# Reshaping a minibinder against a Devosia cupin

The binder covered a patch made of a short helix, an exposed strand and neighbouring loops on its target, a cupin domain-containing protein from Devosia. All structures and outcomes here were computed, and none rests on a binding measurement.

Target sequence: MAERSYALRPGEKTAGYGEAVKASAMATGGAMTLIRSDTTGGAPWHVHTREDEFFYVVSGRIRVWHGTRVTDLDTDGFVFLPRGEPHAWDVLSAEARVLLMTVPAMLETFLDEFHAATNEEERYVVAARYGVSFLPEDFDPASWTYPD

Starting binder, 77 residues: MSELKKLAKELLDLVFELNRKGVEGVALSGKPVKDDDSIVGVLAYYDEETGEIKVVKVDKENVREYIEMLKRRLRRV

Here is the predicted structure of the unmutated complex.
């Protein structure tokens, strides 16, 4: 393969995706996912087993529960959410623009499949395929055991 | 911690260990709020006989069975 680098001007799209996906598994050879998300909500407690996740706040304000800590982030805020550590997050402002990133790439295909699922059983199958576990609603982060 | 909570945690730890060792198609999700307190969660796992991911509701009656199943799979990795 010749040159693999690429650039996206505003409004330009990665192949096979809309404008929000700036880096995909296909475009980066599996290296990372980057999604510019304009969102009103986050995610419940969950844990990734294969990917590290990163958030960078472009605008708005979010709350992240990561391990036993809670951090509110606004413009220029950043959080590293490593695999094996549970987290949850939500949007505190009316809307937020957040860069959602995973290393290695997974997030864009996971979200496509997760949102395409038509029932809860299918969503559990997708979660299992991607090694994502959603924790109970009464999950206590202080109870989590980390490997040494 | 109640006995059921200890078993739920043991099951979750096995799921994580399997994933760490590269076993695909295994995840444990928490119970929906509307389910009763005897429910542990929802286990998805690769069914070796059919080749598909199977989804089961785990409760106090079957949690030990699934713990033993995952232990057997971990020993084979």
């Amino acid at each position: 393969m010749a040159e693999r680098s690429y650039a996206l001007r505003p409004g330009e799209k990665t192949a096979g995706y809309g404008e929000a996906v700036k880096a995909s598994a296909m475009a980066t050879g599996g290296a990372m996912t980057l999604i510019r998300s304009d969102t009103t909500g986050g995610a419940p407690w969950h844990v990734h087993t294969r990917e590290d996740e990163f958030f960078y706040v472009v605008s708005g304000r979010i709350r992240v529960w990561h391990g036993t800590r809670v951090t509110d982030l606004d413009t220029d805020g950043f959080v590293f959410l490593p695999r094996g550590e549970p987290h949850a997050w939500d949007v505190l402002s009316a809307e937020a623009r957040v860069l959602l990133m995973t290393v290695p790439a997974m997030l864009e295909t996971f979200l496509d499949e997760f949102h395409a699922a038509t029932n809860e059983e299918e969503r559990y199958v997708v979660a299992a395929r991607y090694g994502v576990s959603f924790l109970p609603e009464d999950f206590d982060p202080a109870s989590w055991t980390y490997p040494d | 911690m109640s006995e059921l909570k200890k078993l739920a945690k043991e099951l979750l730890d096995l799921v994580f260990e399997l994933n760490r060792k590269g076993v695909e198609g295994v995840a444990l999700s928490g119970k929906p709020v509307k389910d009763d307190d005897s429910i542990v969660g929802v286990l998805a796992y690769y069914d070796e006989e059919t080749g598909e991911i199977k989804v089961v509701k785990v409760d106090k009656e079957n949690v030990r069975e699934y713990i033993e199943m995952l232990k057997r799979r971990l020993r084979r990795v």

The binder's first helix lay against target V47, T49, L135 and W144. Its first strand paired with target S133 and F134, while the face of its sheet covered the target helix bearing Y124 and A128. Each mutant was built by swapping binder residues in the incumbent, the best design so far, and was then compared with it.

## 1. F16L and G25L

Consider F16L with G25L. Relative to the incumbent, predicted affinity was lowered. F16, in the first helix, had rested on target V47, T49 and W144, while the loop residue G25 had made a backbone hydrogen bond with target A128. The mutant could not be placed reliably, and either swap could have been responsible.

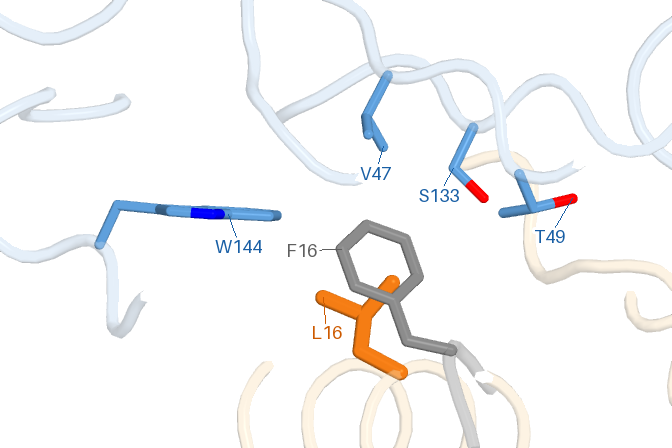
Binder swap F16L near target V47, T49, S133 and W144, with the old side chain gray, the new one orange and target residues blue. Here and below, any dashes link polar atoms that lie close in one sampled model; only those that persist from model to model count as bonds in the text.

## 2. F16Y and I53L

As long as F16Y and I53L were included, the binder was predicted to underperform the incumbent. I53, in the third strand, had covered target V125, A128 and R129. Leucine moves a branch point and tyrosine adds a hydroxyl, but with the binding mode uncertain, neither change could be singled out.

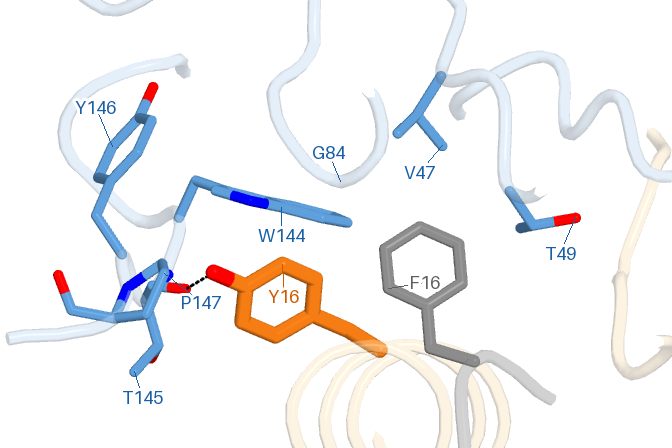
F16Y near target V47, T49, G84 and W144 to P147.

## 3. A27K

A27K seemed to diminish predicted affinity sharply. The methyl group of A27, in the first strand, had sat against target A128, and with lysine no convincing complex emerged. This lone swap suggested that there was little room for a long, charged side chain.

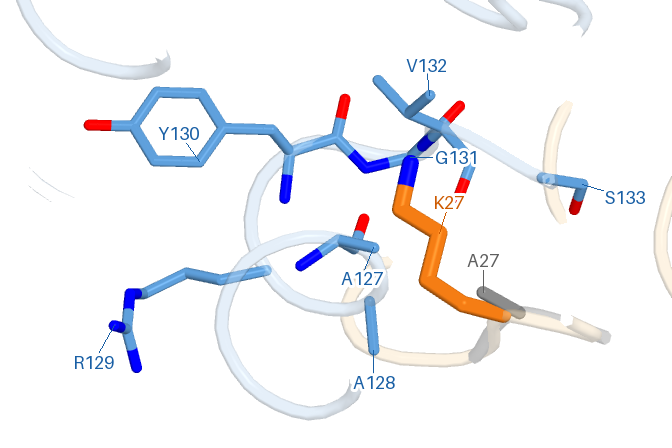
A27K overlaid on the earlier design's pose, beside target A127 to S133.

## 4. A27P and I53E

As far as modelled binding went, A27P with I53E was detrimental. Both original residues had touched target A128, and the mutant found no dependable placement. Proline may have distorted the strand, or glutamate may have put a charge on a largely nonpolar patch.

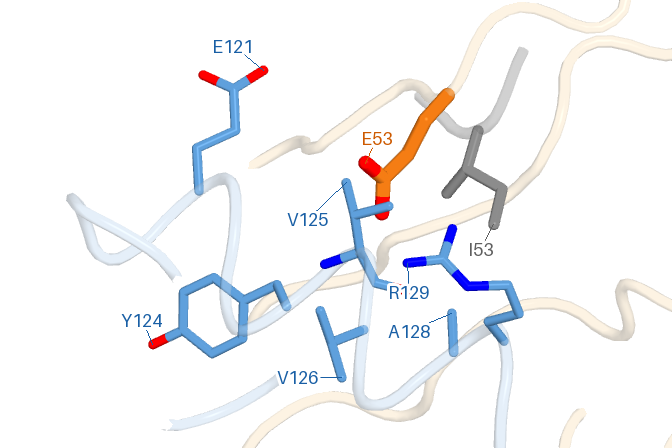
I53E overlaid on the earlier design's pose, near target Y124, V125, A128 and R129.

## 5. S29A and V42T

S29A with V42T: a better binder, by prediction. These positions, in the first and second strands, touched target Y124 both before and after. Binder A44 now joined them, A27 reached target A127, and K31 formed a backbone hydrogen bond with target E137, although F16 lost target W144. The sheet may have settled more closely around the tyrosine ring. Both swaps were carried forward.

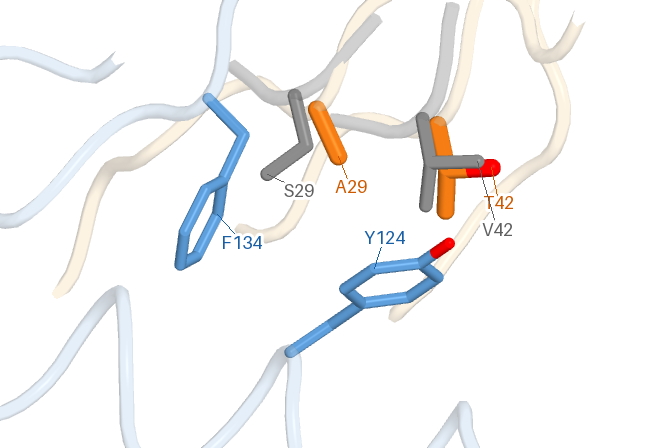
S29A and V42T with target Y124 and F134.

## 6. K5I and L28M

Consider K5I with L28M, which lowered computed affinity. Isoleucine in the first helix gave up the salt bridge from K5 to target D138, while methionine kept the backbone bonds of L28 to target S133 and F134. Binder N19 also lost its hydrogen bond to target T49. The missing polar contacts offered a plausible explanation.

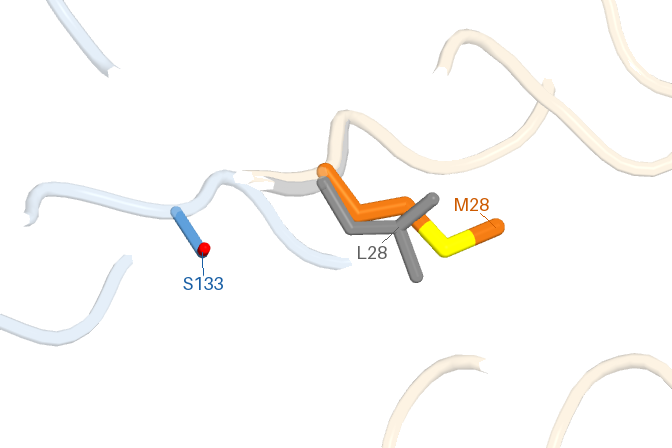
L28M beside target S133.

## 7. G25E and G30V

With G25E and G30V included, the binder was expected to fall far short of the incumbent. The glycines had hydrogen-bonded through their backbones to target A128 and F134, respectively, and the mutant's position became uncertain. Glycine can adopt conformations that strain other residues, which may have mattered at the loop position 25.

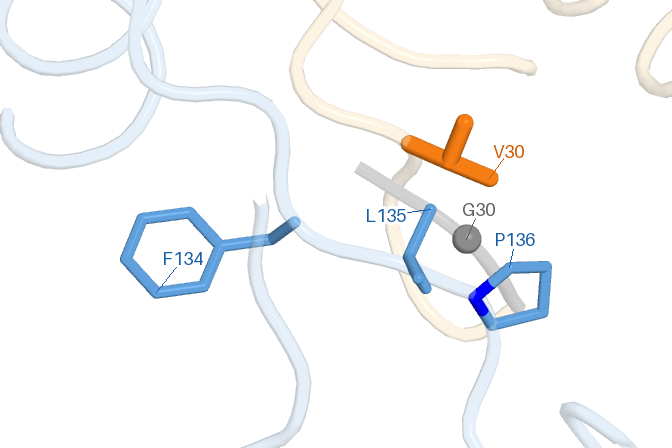
G30V beside target F134, L135 and P136.

## 8. A27I and V33K

A27I with V33K seemed to diminish affinity in the model. Isoleucine added target G131 and S133 to alanine's contacts, and the lysine, in a loop, kept target E137 while reaching D138. However, the binder's first helix lost its hold on target G84 and P147 and its hydrogen bond to T49. Extra bulk may have shifted the binder, so new contacts need not mean a better fit.

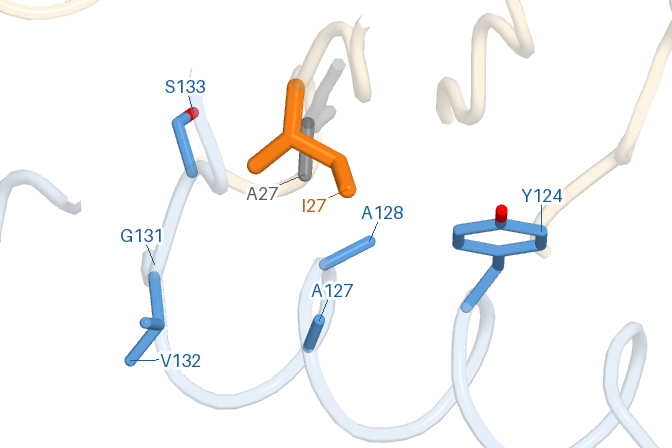
A27I among target Y124, A127, A128 and G131 to S133.

## 9. L12K and A44K

For predicted binding, L12K with A44K was severely detrimental. L12, in the first helix, had nestled against target L135 and W144, and A44, in the second strand, against target Y124. No credible arrangement remained, probably because one or both lysines brought charge into a hydrophobic contact.

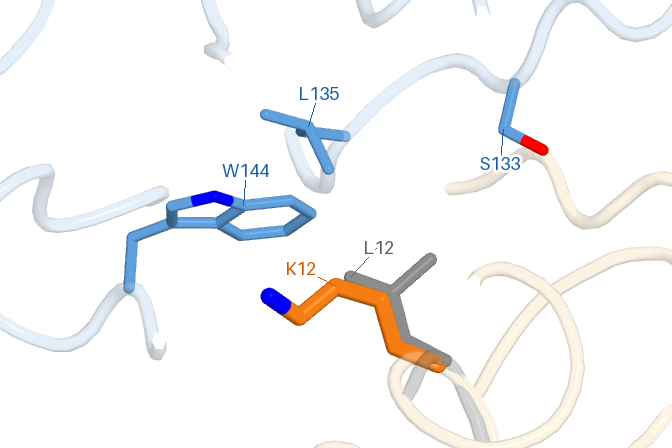
L12K overlaid on the earlier design's pose, near target S133, L135 and W144.

## 10. R20F

R20F: a better predicted binder. Arginine in the first helix had only grazed target P147, whereas phenylalanine lay against it, a pairing that suits aromatic and proline rings. Binder F16 regained target W144, and K9 reached target S143. The improvement came despite losing binder K5's salt bridge to target D138 and K31's backbone bond to target E137, so neither appeared essential. R20F was kept.

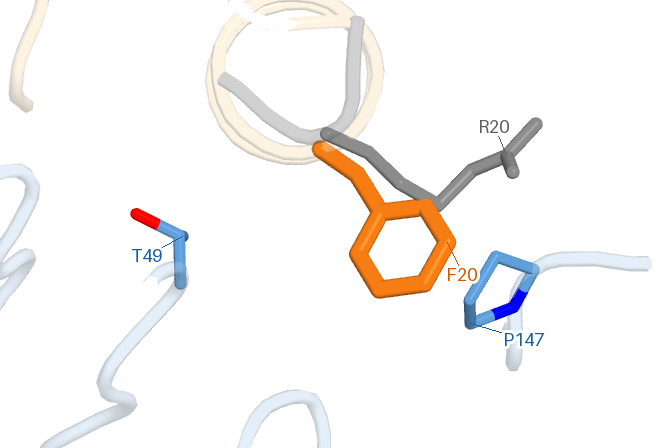
R20F with target T49 and P147.

## 11. D13N and G30M

Consider D13N with G30M. Predicted affinity was neither appreciably raised nor lowered. Methionine preserved the backbone bond to target F134 and added contacts with target L135 and P136. Asparagine in the first helix lost aspartate's faint contact with target T145, and binder F20 slipped off target P147. Gains and losses may have cancelled, and the incumbent stayed.

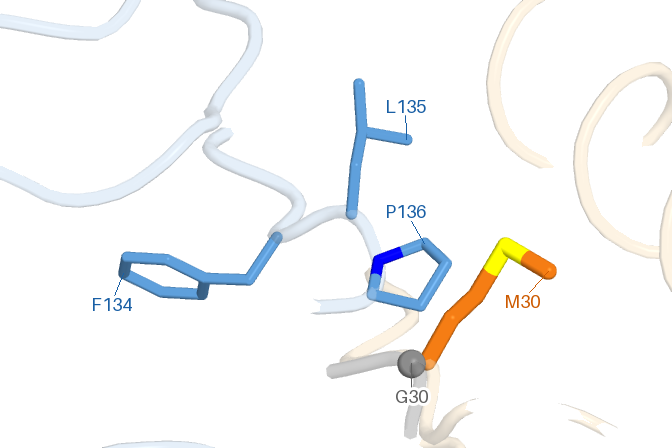
G30M against target F134, L135 and P136.

## 12. V15N and A27H

As long as V15N and A27H were present, the binder was predicted to do much worse than the incumbent. V15, in the first helix, had scarcely brushed target S133, while A27 had fitted against target A127 and A128. The model could not settle on a complex. Crowding at position 27 would agree with the lysine result, though asparagine might also have weakened the helix.

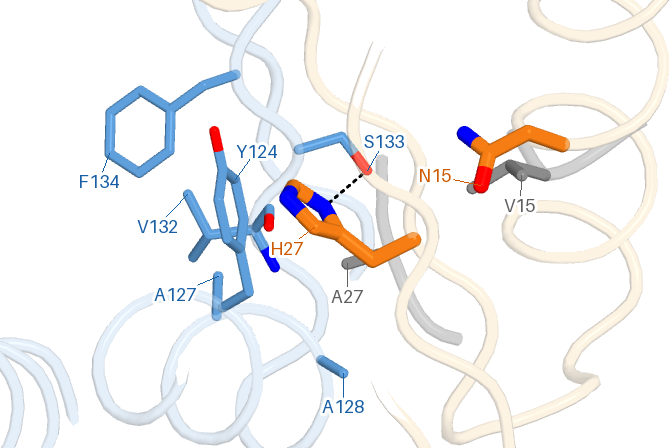
A27H and V15N near target Y124, A127, A128 and V132 to F134.

## 13. E24R, A27S and G30M

Together, E24R, A27S and G30M seemed to enhance computed affinity. Serine stayed against target A128 and hydrogen-bonded to its backbone, apparently adding a polar contact without much bulk. Methionine kept the pairing with target F134 and reached P136. In the loop, arginine lay against target R50, which glutamate had hardly touched, despite their like charges. No swap could take sole credit, and all three entered the incumbent.

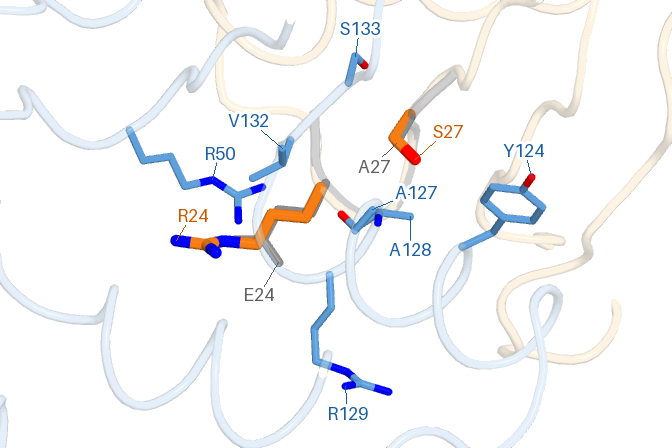
A27S and E24R with target R50, Y124, A127 to R129, V132 and S133.

## 14. G25D, M30E and P32Y

As far as predicted binding went, G25D with M30E and P32Y was highly detrimental. G25 had bonded to target A128, M30 had touched target P136, and the loop residue P32 had covered target P136 to D138. The mutant had no well-defined placement. Like the other mutants lacking G25, it carried further changes, so the glycine's importance remained an inference.

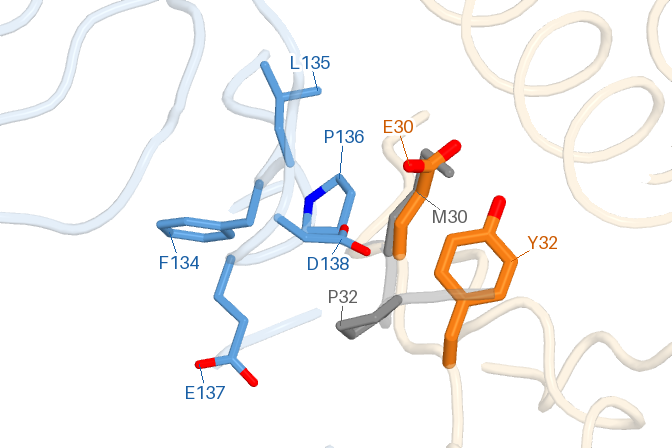
M30E and P32Y overlaid on the earlier design's pose, along target F134 to D138.

## 15. F16V and I39E

F16V with I39E: a better binder in the model. Valine kept target W144 and P147 but released V47, T49 and G84. Binder F20 now reached target T49, while N19 and D13 hydrogen-bonded to target T49 and T145, respectively. The smaller residue may have let the helix sit closer. Position 39, in a loop, made no lasting target contact either way, but an indirect contribution was possible. Both swaps were retained.

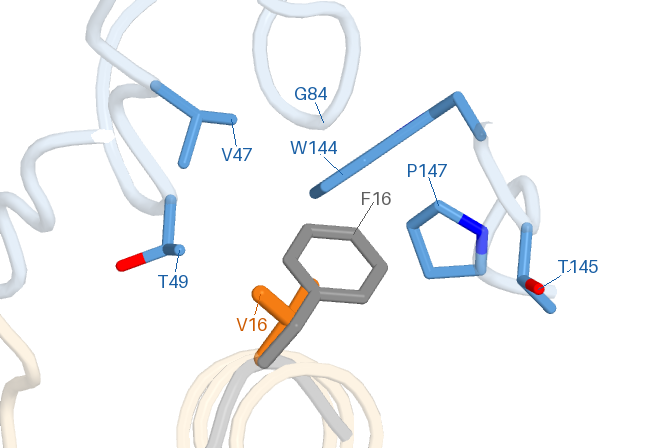
F16V near target V47, T49, G84, W144, T145 and P147.

## 16. V55K

Consider V55K. Relative to the incumbent, expected affinity fell. Valine in the third strand had touched target E121 and Y124. Lysine kept E121, reached V125 and formed a salt bridge with target E122, but both it and binder A44 lost Y124. Covering the tyrosine was apparently worth more than an exposed ion pair.

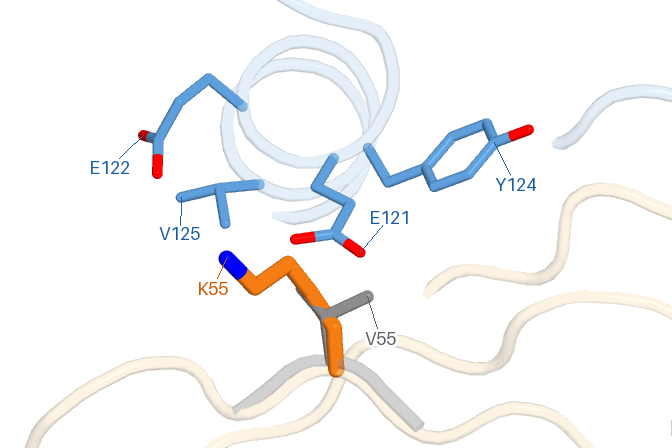
V55K with target E121, E122, Y124 and V125.

## 17. R24K and M30A

With R24K and M30A included, the binder was predicted to track the incumbent closely. Lysine largely withdrew from target R50, while alanine kept the backbone bond to target F134 and touched L135 and P136. Neither long side chain appeared indispensable, and the incumbent was unchanged.

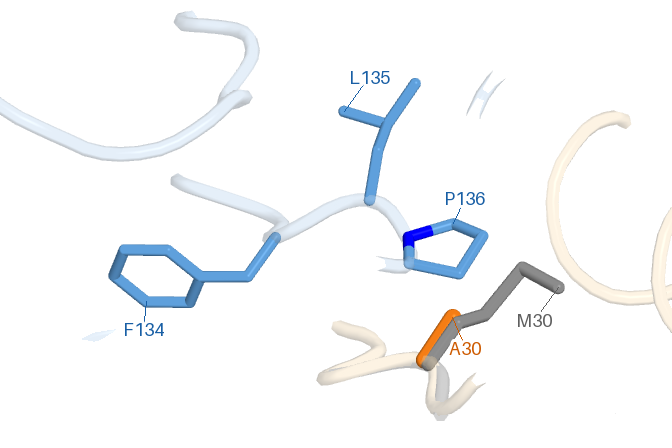
M30A beside target F134, L135 and P136.

## What this target wants from a binder

The best design was mutant 15, which carried F16V, R20F, E24R, A27S, S29A, G30M, I39E and V42T. It was predicted to bind far better than the starting design, through a confidently modelled interface.

Final binder: MSELKKLAKELLDLVVELNFKGVRGVSLAMKPVKDDDSEVGTLAYYDEETGEIKVVKVDKENVREYIEMLKRRLRRV

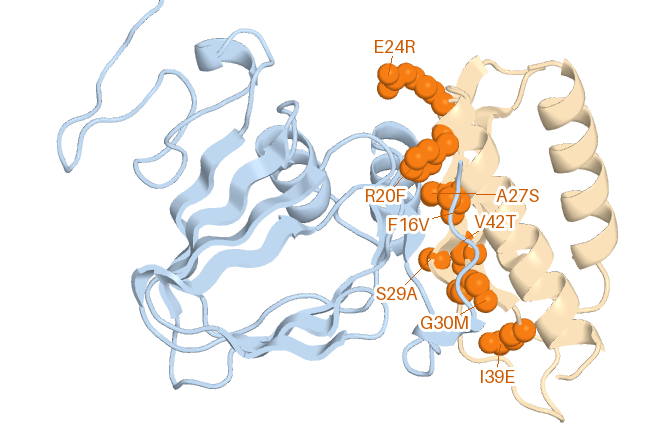
The final complex, with the target pale blue, the binder pale orange and side chains that differ from the start as orange spheres.

Along the binder's helix, the predictions favored nonpolar L12 and a compact V16 against target W144, with an aromatic F20 against target P147. Polar K9, D13 and N19 supplied hydrogen bonds to target T145 and T49.

In the binder's loop and sheet, they favored glycine at 25 and a small residue at 27, both against target A128. Positions 28 and 30 paired with target F134 through the backbone, with either methionine or alanine serving at 30. Compact, uncharged A29, T42, A44 and V55 surrounded target Y124, and I53 covered the adjoining helix surface.

The clearest things to avoid were lysine at binder position 27, and probably other bulky residues there, and trading contact with target Y124 for a salt bridge. Replacing G25 or placing charge at binder positions 12, 44 or 53 also accompanied weaker predicted binding, though only in combination with other swaps.